The target is a phosphopantetheine attachment site family protein from Yersinia pestis, or possibly one domain of it. The site is mostly helical, with adjoining loops, and mixes aromatic, aliphatic and charged side chains.

Target sequence: MEQLLCEQLQLLLNVVSIQSHDNFFALGGDSFIAIRLTSVLRRNYGVELPLWKIFSVQTIAQIALVMEPAHQSAGRIQFVEDSI

Starting antibody Fv: VH: QVQLQQSGPRLVRPSQTLSLTCAISGDSVSNTFAAWSWIRQSPSRGLEWLGRTHYVYRWRNDYAVSVKSRITVNPDTSRNQFTLQLNSVTPEDTALYYCARSGFSEYGGFEGLDYWGQGTLVTVSS VL: QSALTQPASVSGSPGQSITISCTGTSSDLGEDSEVSWYQQHPDKAPKVLLYEVSKRASGVSSRFSGSKSGNTASLTISGLQAEDQADYHCSSEKGRSGSVFGGGTKLTVL

Folding the sequences together gives this model.
């Protein structure tokens, strides 16, 4: 889960390297980056991540802890938030 | 009710700086669930986003590539407003200028440019 | 320059349904894009109708609906009324690159 977030945020933030202890906002994260992240996570991984949860924490590891799986539709892979 | 009220000169000479102000009521310029943009509209280019300012942990500005070298958007928390400065203007900068708010839901999602100012027609001419 | 392509004009009669298309590249309108639609009457600022492809803004009639398939977003207006005569603009949010707009569509209600 943390590695998935790091990979997606490298693309969205256009940075060469991201570690799970990095601060999302210090890396250049904001509301616009956050909504793109939530869209990708919901569409491709069935994960629900509200903006207020992202804003309540600071690091990528902390974001991973507050992620919730979206309700599964037919043919989608459900991601479970118990991997900490 | 959020309202955006624009002010600024309507005639600017070439090579000068275009300066506009957008006063906000019913919201704060530092609201973390909002961002504050300038957009212009002309017959030849239609609607064109120019730049914005947004406060989340710090002030961040984003600018369109076409104007990045000439534009500044500044928030003013004490007056609850934000400004546009566009340097070195030419007649191609003649347009109807709008300020607008980008809204975000706390539960996730971009709500679009949900409040707009009244518009200011700026002519760049000698 | 319009990054998104819209038809220049569409027309319909009162009570009919019409659809306005908005097409872009995968980077502008791909599967993760946040699409919005704006209505603009003459001499007025644009007004948001839809956001997140299909969600209606507050106070917007259910006659306005939106969808997206591939790199094309669509605005559908059912039960056309005379007051629907306006310009319609699509937009996509591109994060730090800001918003990109379509060239606009003039809707005429005959």
């Amino acid at each position: 889960m943390e590695q998935l977030l790091c990979e997606q945020l490298q693309l969205l933030l256009n940075v060469v390297s991201i570690q799970s202890h990095d601060n999302f906002f210090a890396l250049g994260g904001d509301s616009f980056i956050a909504i793109r992240l939530t869209s990708v996570l919901r569409r491709n991984y069935g994960v629900e991540l509200p903006l207020w949860k992202i804003f309540s924490v600071q690091t990528i590891a902390q974001i991973a802890l507050v992620m919730e799986p979206a309700h599964q539709s037919a043919g989608r892979i459900q991601f479970v938030e118990d991997s900490i | 009710q959020v309202q955006l009220q624009q002010s600024g000169p309507r005639l600017v000479r070439p090579s000068q700086t275009l300066s506009l102000t957008c006063a906000i009521s019913g919201d704060s310029v530092s609201n973390t669930f909002a961002a504050w943009s300038w957009i212009r509209q002309s017959p030849s280019r239609g609607l064109e986003w120019l730049g914005r300012t947004h406060y989340v942990y710090r002030w961040r500005n984003d600018y369109a590539v076409s104007v990045k070298s000439r534009i500044t958007v500044n928030p003013d928390t004490s007056r609850n407003q934000f400004t546009l400065q566009l340097n070195s203007v030419t007649p191609e900068d003649t347009a109807l200028y709008y300020c607008a708010r980008s809204g975000f839901s706390e539960y996730g999602g971009f709500e679009g440019l949900d409040y707009w100012g009244q518009g200011t027609l700026v002519t760049v001419s000698s | 320059q319009s990054a998104l392509t819209q038809p220049a004009s569409v027309s319909g009669s009162p009570g009919q349904s019409i659809t306005i298309s908005c097409t872009g590249t995968s980077s502008d309108l791909g599967e993760d894009s946040e699409v919005s639609w704006y209505q603009q009457h003459p001499d007025k600022a644009p007004k948001v109708l839809l956001y997140e492809v299909s969600k209606r803004a507050s106070g917007v009639s259910s006659r306005f609906s939106g969808s997206k398939s591939g790199n094309t977003a669509s605005l559908t207006i059912s039960g056309l009324q005379a007051e629907d005569q306006a310009d319609y603009h699509c937009s996509s949010e591109k994060g730090r690159s800001g918003s990109v707009f379509g060239g606009g569509t003039k809707l005429t209600v005959l």

Binder residues carry H: or L: for the heavy or light chain, target residues have no prefix, and numbering is sequential along each chain. All structures and binding effects here are computed and would need confirming by experiment.

The first design is H:Val56Leu + H:Phe104Leu. H:Val56, in CDR-H2, rests against Phe25 and Phe55, while H:Phe104, in CDR-H3, covers Ser31, Phe32, Ile35 and Leu51. The predicted outcome for binding is a decline. No reliable pose emerges. Both substitutions stay hydrophobic, so shape probably matters at one position or both.

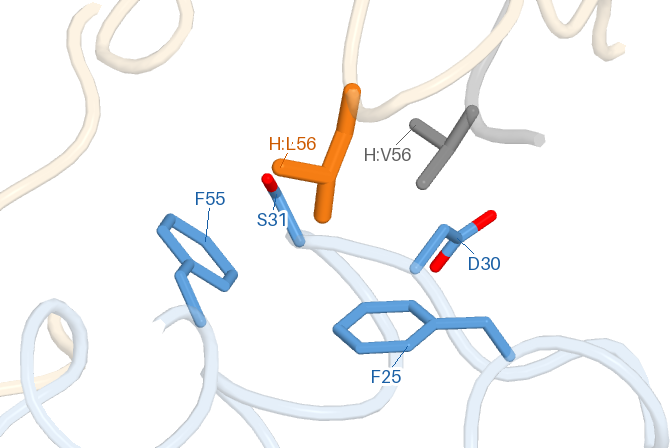
H:Val56Leu near Phe25 and Phe55, with the old side chain gray, the new one orange and target residues blue. The close-ups each come from a single predicted structure, whose polar contacts are dashed; the description keeps to bonds found in a majority of the models.

Again from the start comes H:Tyr57Arg + H:Phe110Tyr. The CDR-H2 tyrosine touches Phe25, and the CDR-H3 phenylalanine touches Phe32 and Ile35. Predicted binding moves upward, making this the running best. H:Arg57 keeps the Phe25 contact and adds hydrogen bonds to Gln58 and the backbones of Phe55 and Val57, while H:Glu106 gains a backbone bond to Leu51. H:Tyr110 keeps the same partners, so arginine's reach and multiple donors are the likelier explanation, though neither substitution is tested alone.

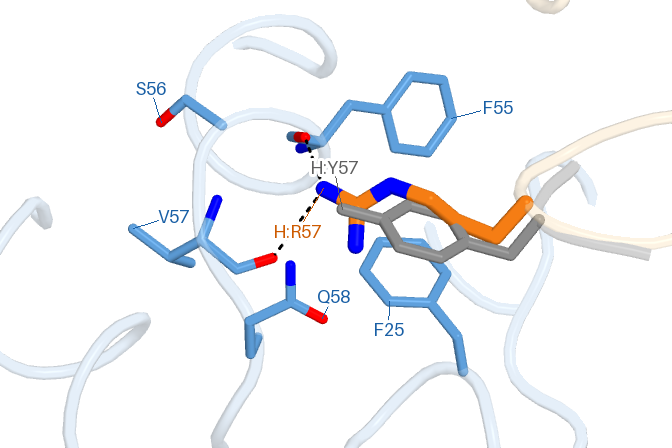
H:Tyr57Arg with Phe25, Phe55, Val57 and Gln58.

Next is H:Glu106Met + L:Arg96Tyr. The glutamate pairs backbone to backbone with Leu51 and Trp52, and the arginine bonds to the Gly28 backbone. No real effect on affinity is expected, and the pair is not kept. Those bonds survive, and L:Tyr96 meets Leu13 and Ile33. Position 106 seems to work mainly through its backbone.

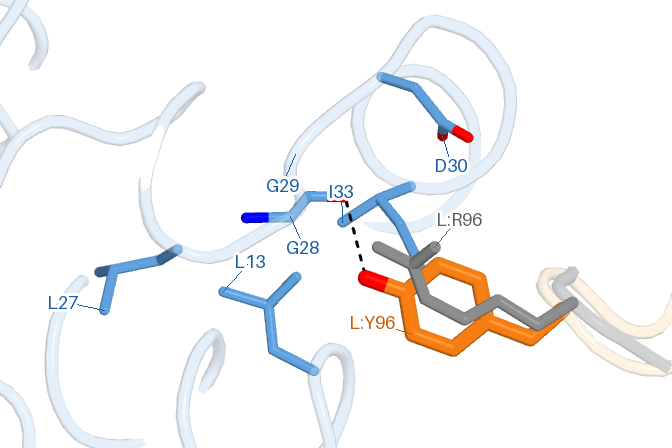
L:Arg96Tyr overlaid near Leu13, Gly28 and Ile33.

H:Tyr110Trp enlarges a ring lying against Phe32 and Ile35. The computed result is a decline in binding. Tryptophan retains only Ile35, suggesting that its fused rings fit this space less well.

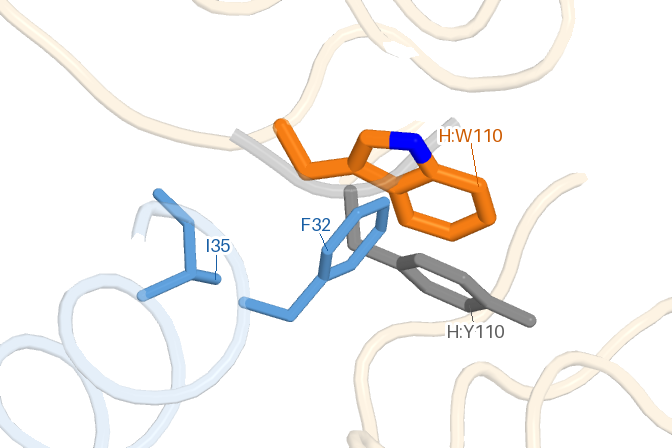
H:Tyr110Trp beside Phe32 and Ile35.

H:Arg52Glu + H:Phe104Lys alters two neighbors of Phe32, one in CDR-H2 and one in CDR-H3. Predicted binding heads sharply downward, with no dependable pose. Placing lysine's charge against a hydrophobic patch is plausibly costly, but the charge reversal at H:52 may contribute too.

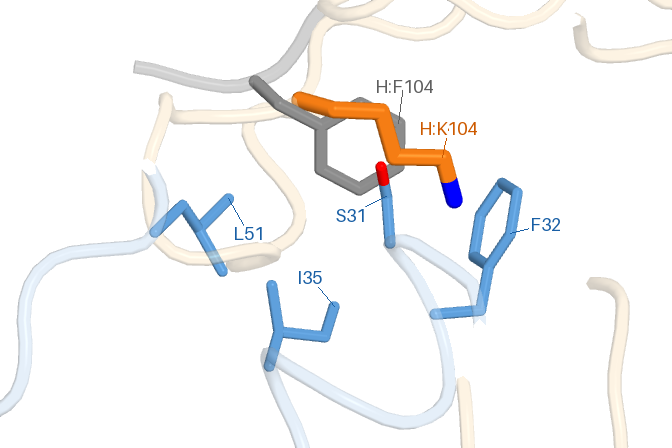
H:Phe104Lys overlaid near Ser31, Phe32, Ile35 and Leu51.

H:Arg52Tyr + H:Phe104Trp puts large aromatics at those same two Phe32 contacts. The expected effect on affinity is strongly detrimental. The pose is again uncertain, but aromatic character alone is apparently insufficient, and crowding is one possible cause.

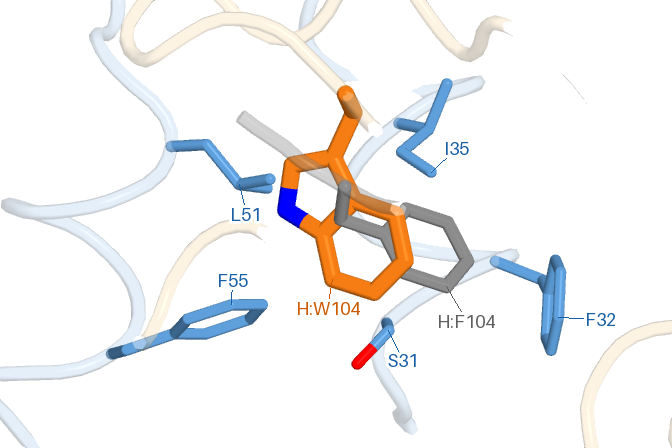
H:Phe104Trp with Phe32, Ile35, Leu51 and Phe55.

H:Ser102Leu replaces a small CDR-H3 residue touching Phe32. The modelled outcome is improved binding, and this becomes the running best. Leucine still meets Phe32, while contacts form between H:Thr32 and Phe55, H:Phe33 and Leu51, and H:Val56 and Asp30. H:Asp62 is no longer close to the like-charged Asp30, although H:Thr32 loses its Ser31 bond and H:Ala35 eases off Phe32. The benefit may come from this wider resettling.

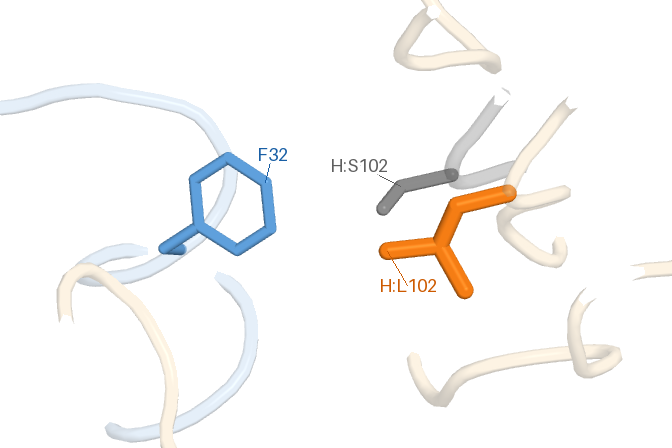
H:Ser102Leu next to Phe32.

With that leucine in place, H:Tyr110Trp is tried again at the ring contacting Phe32 and Ile35. Predicted binding moves downward. Tryptophan keeps both partners this time, but L:Arg96 loses Ile33. Losing Phe32 therefore cannot explain both results, and excess bulk is the more consistent guess.

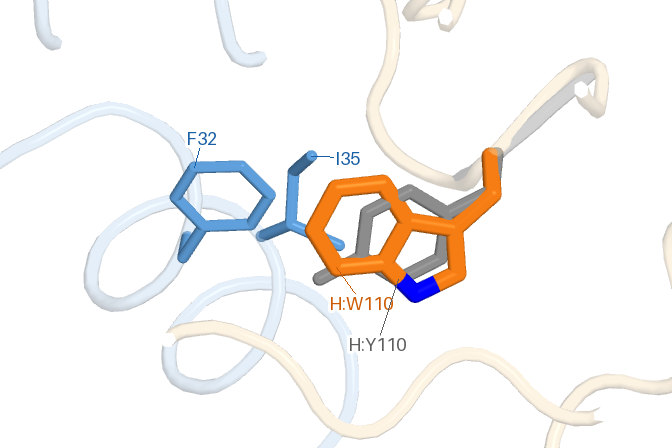
H:Tyr110Trp with Phe32 and Ile35.

In H:Ala35Trp + H:His54Met, the original CDR-H1 alanine just grazes Phe32, and the CDR-H2 histidine lies against Asp30 and Phe32. The computed effect on affinity is severely detrimental, and no trustworthy pose results. Tryptophan may not fit where a methyl group sits, though removing the histidine could matter as much.

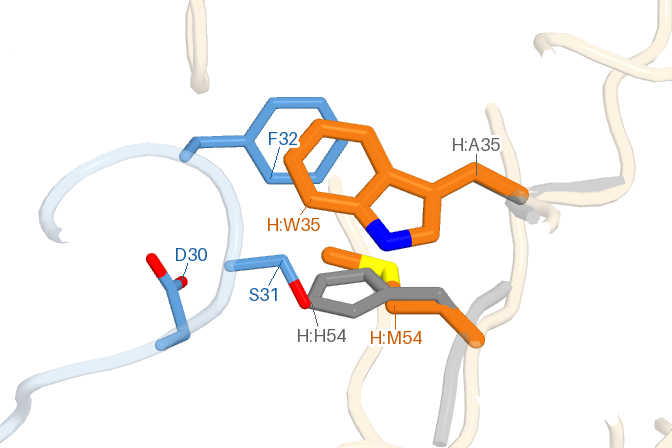
H:Ala35Trp + H:His54Met overlaid near Asp30, Ser31 and Phe32.

L:Glu31Asp shortens a CDR-L1 acid in marginal contact with Arg43. The prediction is essentially unchanged binding, so glutamate stays. Aspartate makes a backbone hydrogen bond to Arg43, and keeping the charge probably makes the two interchangeable.

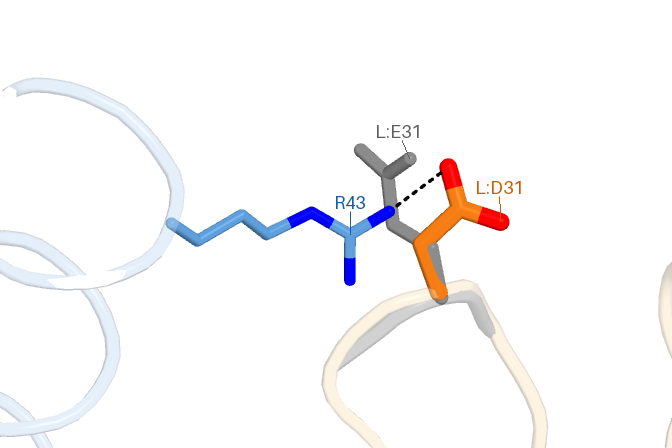
L:Glu31Asp overlaid beside Arg43.

H:Phe104Asn removes the ring covering Ser31, Phe32 and Ile35. Predicted binding falls steeply, leaving no reliable pose. This single substitution isolates position 104: a small polar amide presumably cannot replace the broad nonpolar face of phenylalanine.

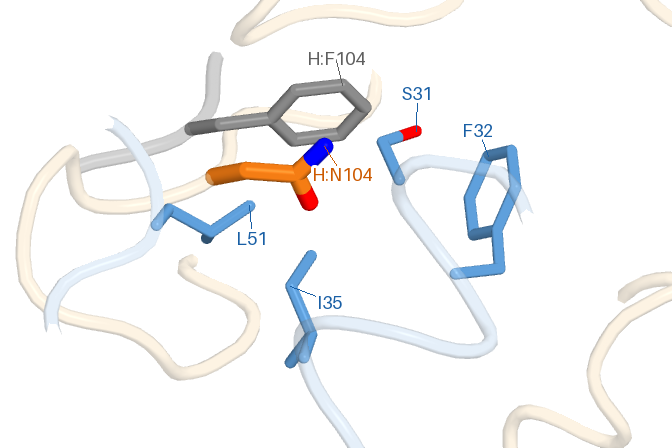
H:Phe104Asn with Ser31, Phe32, Ile35 and Leu51.

H:Arg52Met makes a long side chain against Phe32 neutral. The expected effect on affinity is detrimental. Methionine still touches Phe32, but H:Arg60 loses Asp30, H:Leu102 loses Phe32 and H:Tyr107 loses Trp52. The arginine may help organize the surrounding loops.

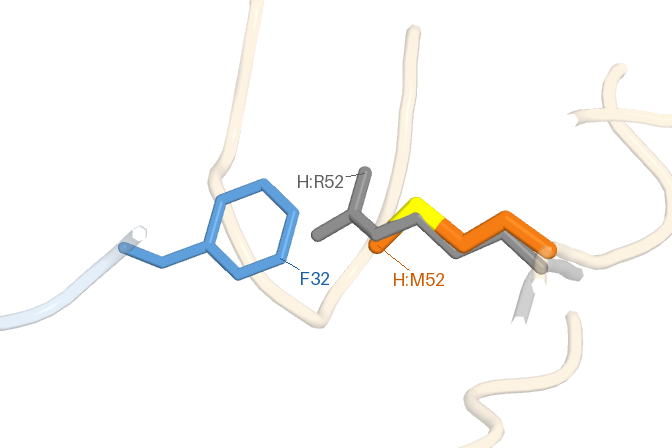
H:Arg52Met beside Phe32.

H:Tyr107Ile replaces a CDR-H3 residue that leans on Pro50 and Trp52 and bonds through its backbone to Arg42. Modelled binding shows little change, and tyrosine is retained. Isoleucine only brushes Thr38, Leu49, Pro50 and Leu51, so the tyrosine's contacts appear to contribute little.

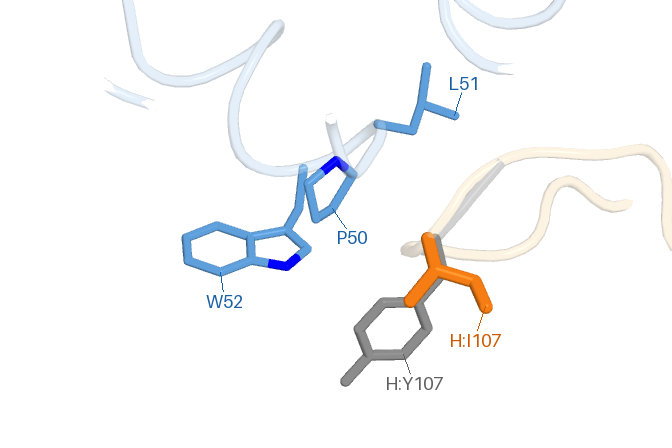
H:Tyr107Ile near Pro50, Leu51 and Trp52.

H:Thr32Ser + H:Arg57Gly trims a CDR-H1 threonine on Phe55 and the arginine that touches Phe25 and bonds to the Phe55 and Val57 backbones. Computed binding goes far downward. Serine keeps Phe55, whereas glycine makes no lasting contact, and both H:Arg60 and L:Arg96 lose some packing. The missing arginine is the likelier cause, though it is not isolated.

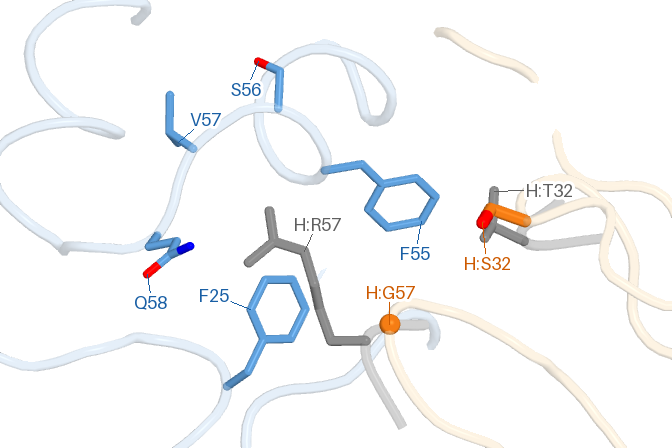
H:Thr32Ser + H:Arg57Gly with Phe25, Phe55, Val57 and Gln58.

H:Arg52Asp + H:Ser105Trp changes the arginine on Phe32 and a CDR-H3 serine skimming Leu51. The predicted effect on affinity is strongly detrimental. The binder shifts: tryptophan reaches Arg42 and Ala74, aspartate hardly meets Phe32, and H:Glu106 and H:Tyr107 let go of Trp52. The new contacts apparently fail to repay the disruption, which either substitution could cause.

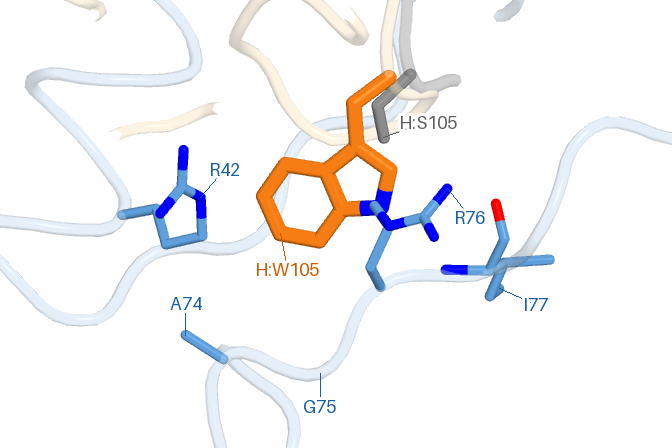
H:Ser105Trp overlaid near Arg42 and Ala74.

H:Arg60Ser + H:Leu102Val shortens a CDR-H2 residue against Asp30 and the leucine against Phe32. The modelled outcome is a decline in binding. Valine keeps Phe32, but serine scarcely reaches Asp30, and H:Asp62 again sits near that acid. Removing a positive charge may leave their repulsion less well offset, although valine could share the blame.

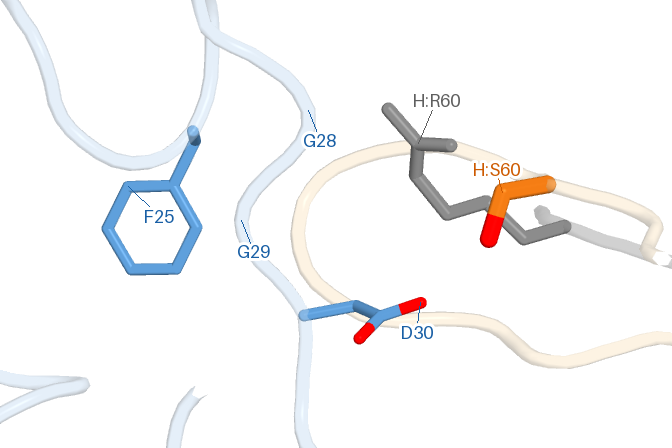
H:Arg60Ser with Phe25, Gly29 and Asp30.

H:Arg57Ile + L:Arg96Thr replaces two arginines. The first spans Phe25, Phe55 and Val57, while the second now bonds to Gly28, forms a salt bridge with Asp30 and touches Phe32 and Ile33. Predicted binding drops sharply. Isoleucine preserves the Phe25 packing without the hydrogen bonds, and threonine only grazes Asp30 and Phe32. Lost polar contacts at either or both positions are the probable reason.

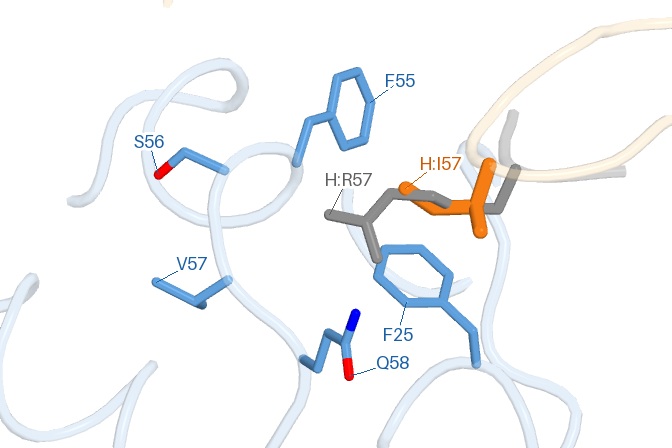
H:Arg57Ile with Phe25, Phe55, Val57 and Gln58.

H:Leu102Asp + L:Glu34Phe changes the leucine on Phe32 and a CDR-L1 glutamate with no consistent target partner. The expected effect on affinity is beneficial, and both are kept. L:Phe34 lies against Ile35 and Arg36, and H:Asp102 still meets Phe32. H:Thr32 regains its Ser31 bond and H:Arg60 bonds to the Phe25 backbone, while L:Arg96 loses its salt bridge. The added aromatic packing is a plausible source of the gain, but the two substitutions cannot be separated.

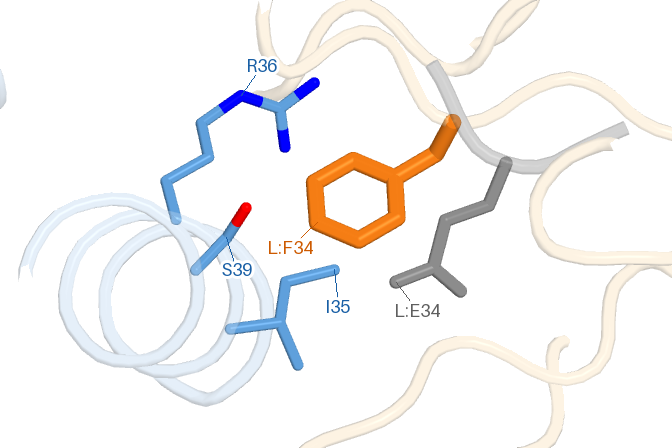
L:Glu34Phe with Ile35, Arg36 and Ser39.

That design is the best overall, with far better predicted binding than the start and a confidently modelled interface. Relative to the start, it carries H:Tyr57Arg + H:Ser102Asp + H:Phe110Tyr + L:Glu34Phe.

Final sequence: VH: QVQLQQSGPRLVRPSQTLSLTCAISGDSVSNTFAAWSWIRQSPSRGLEWLGRTHYVRRWRNDYAVSVKSRITVNPDTSRNQFTLQLNSVTPEDTALYYCARDGFSEYGGYEGLDYWGQGTLVTVSS VL: QSALTQPASVSGSPGQSITISCTGTSSDLGEDSFVSWYQQHPDKAPKVLLYEVSKRASGVSSRFSGSKSGNTASLTISGLQAEDQADYHCSSEKGRSGSVFGGGTKLTVL

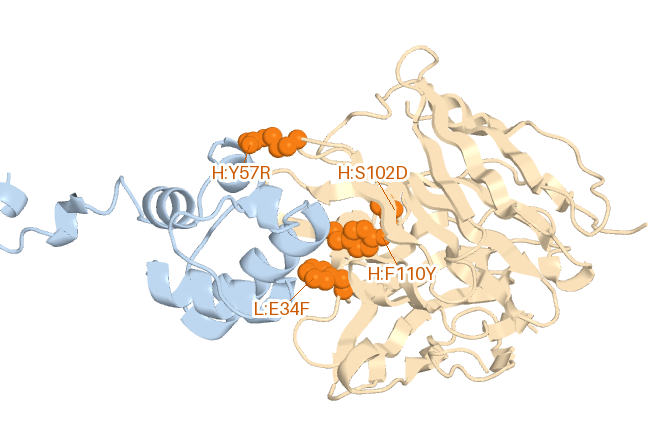
The final complex, with the target pale blue, the binder pale orange and side chains that differ from the start as orange spheres.

For this target, the predictions favor a close fit around Phe32 and Ile35: phenylalanine at H:104, arginine at H:52 and a single aromatic ring at H:110. Paired substitutions also support keeping H:Ala35, H:His54 and H:Val56. Around that core, they favor long hydrogen bond donors, with H:Arg57 reaching the Phe55 and Val57 backbones and H:Arg60 beside Asp30. In the best model, the light chain adds an aromatic at L:34 against Ile35 and Arg36, plus acids facing Arg36 and Arg43.

There appears to be more freedom at H:106, H:107 and L:31, and H:102 need not be hydrophobic, since both leucine and aspartate appear in improved designs. The predictions argue against a small polar residue at H:104, tryptophan at H:110, and giving up the arginine at H:52 or H:57.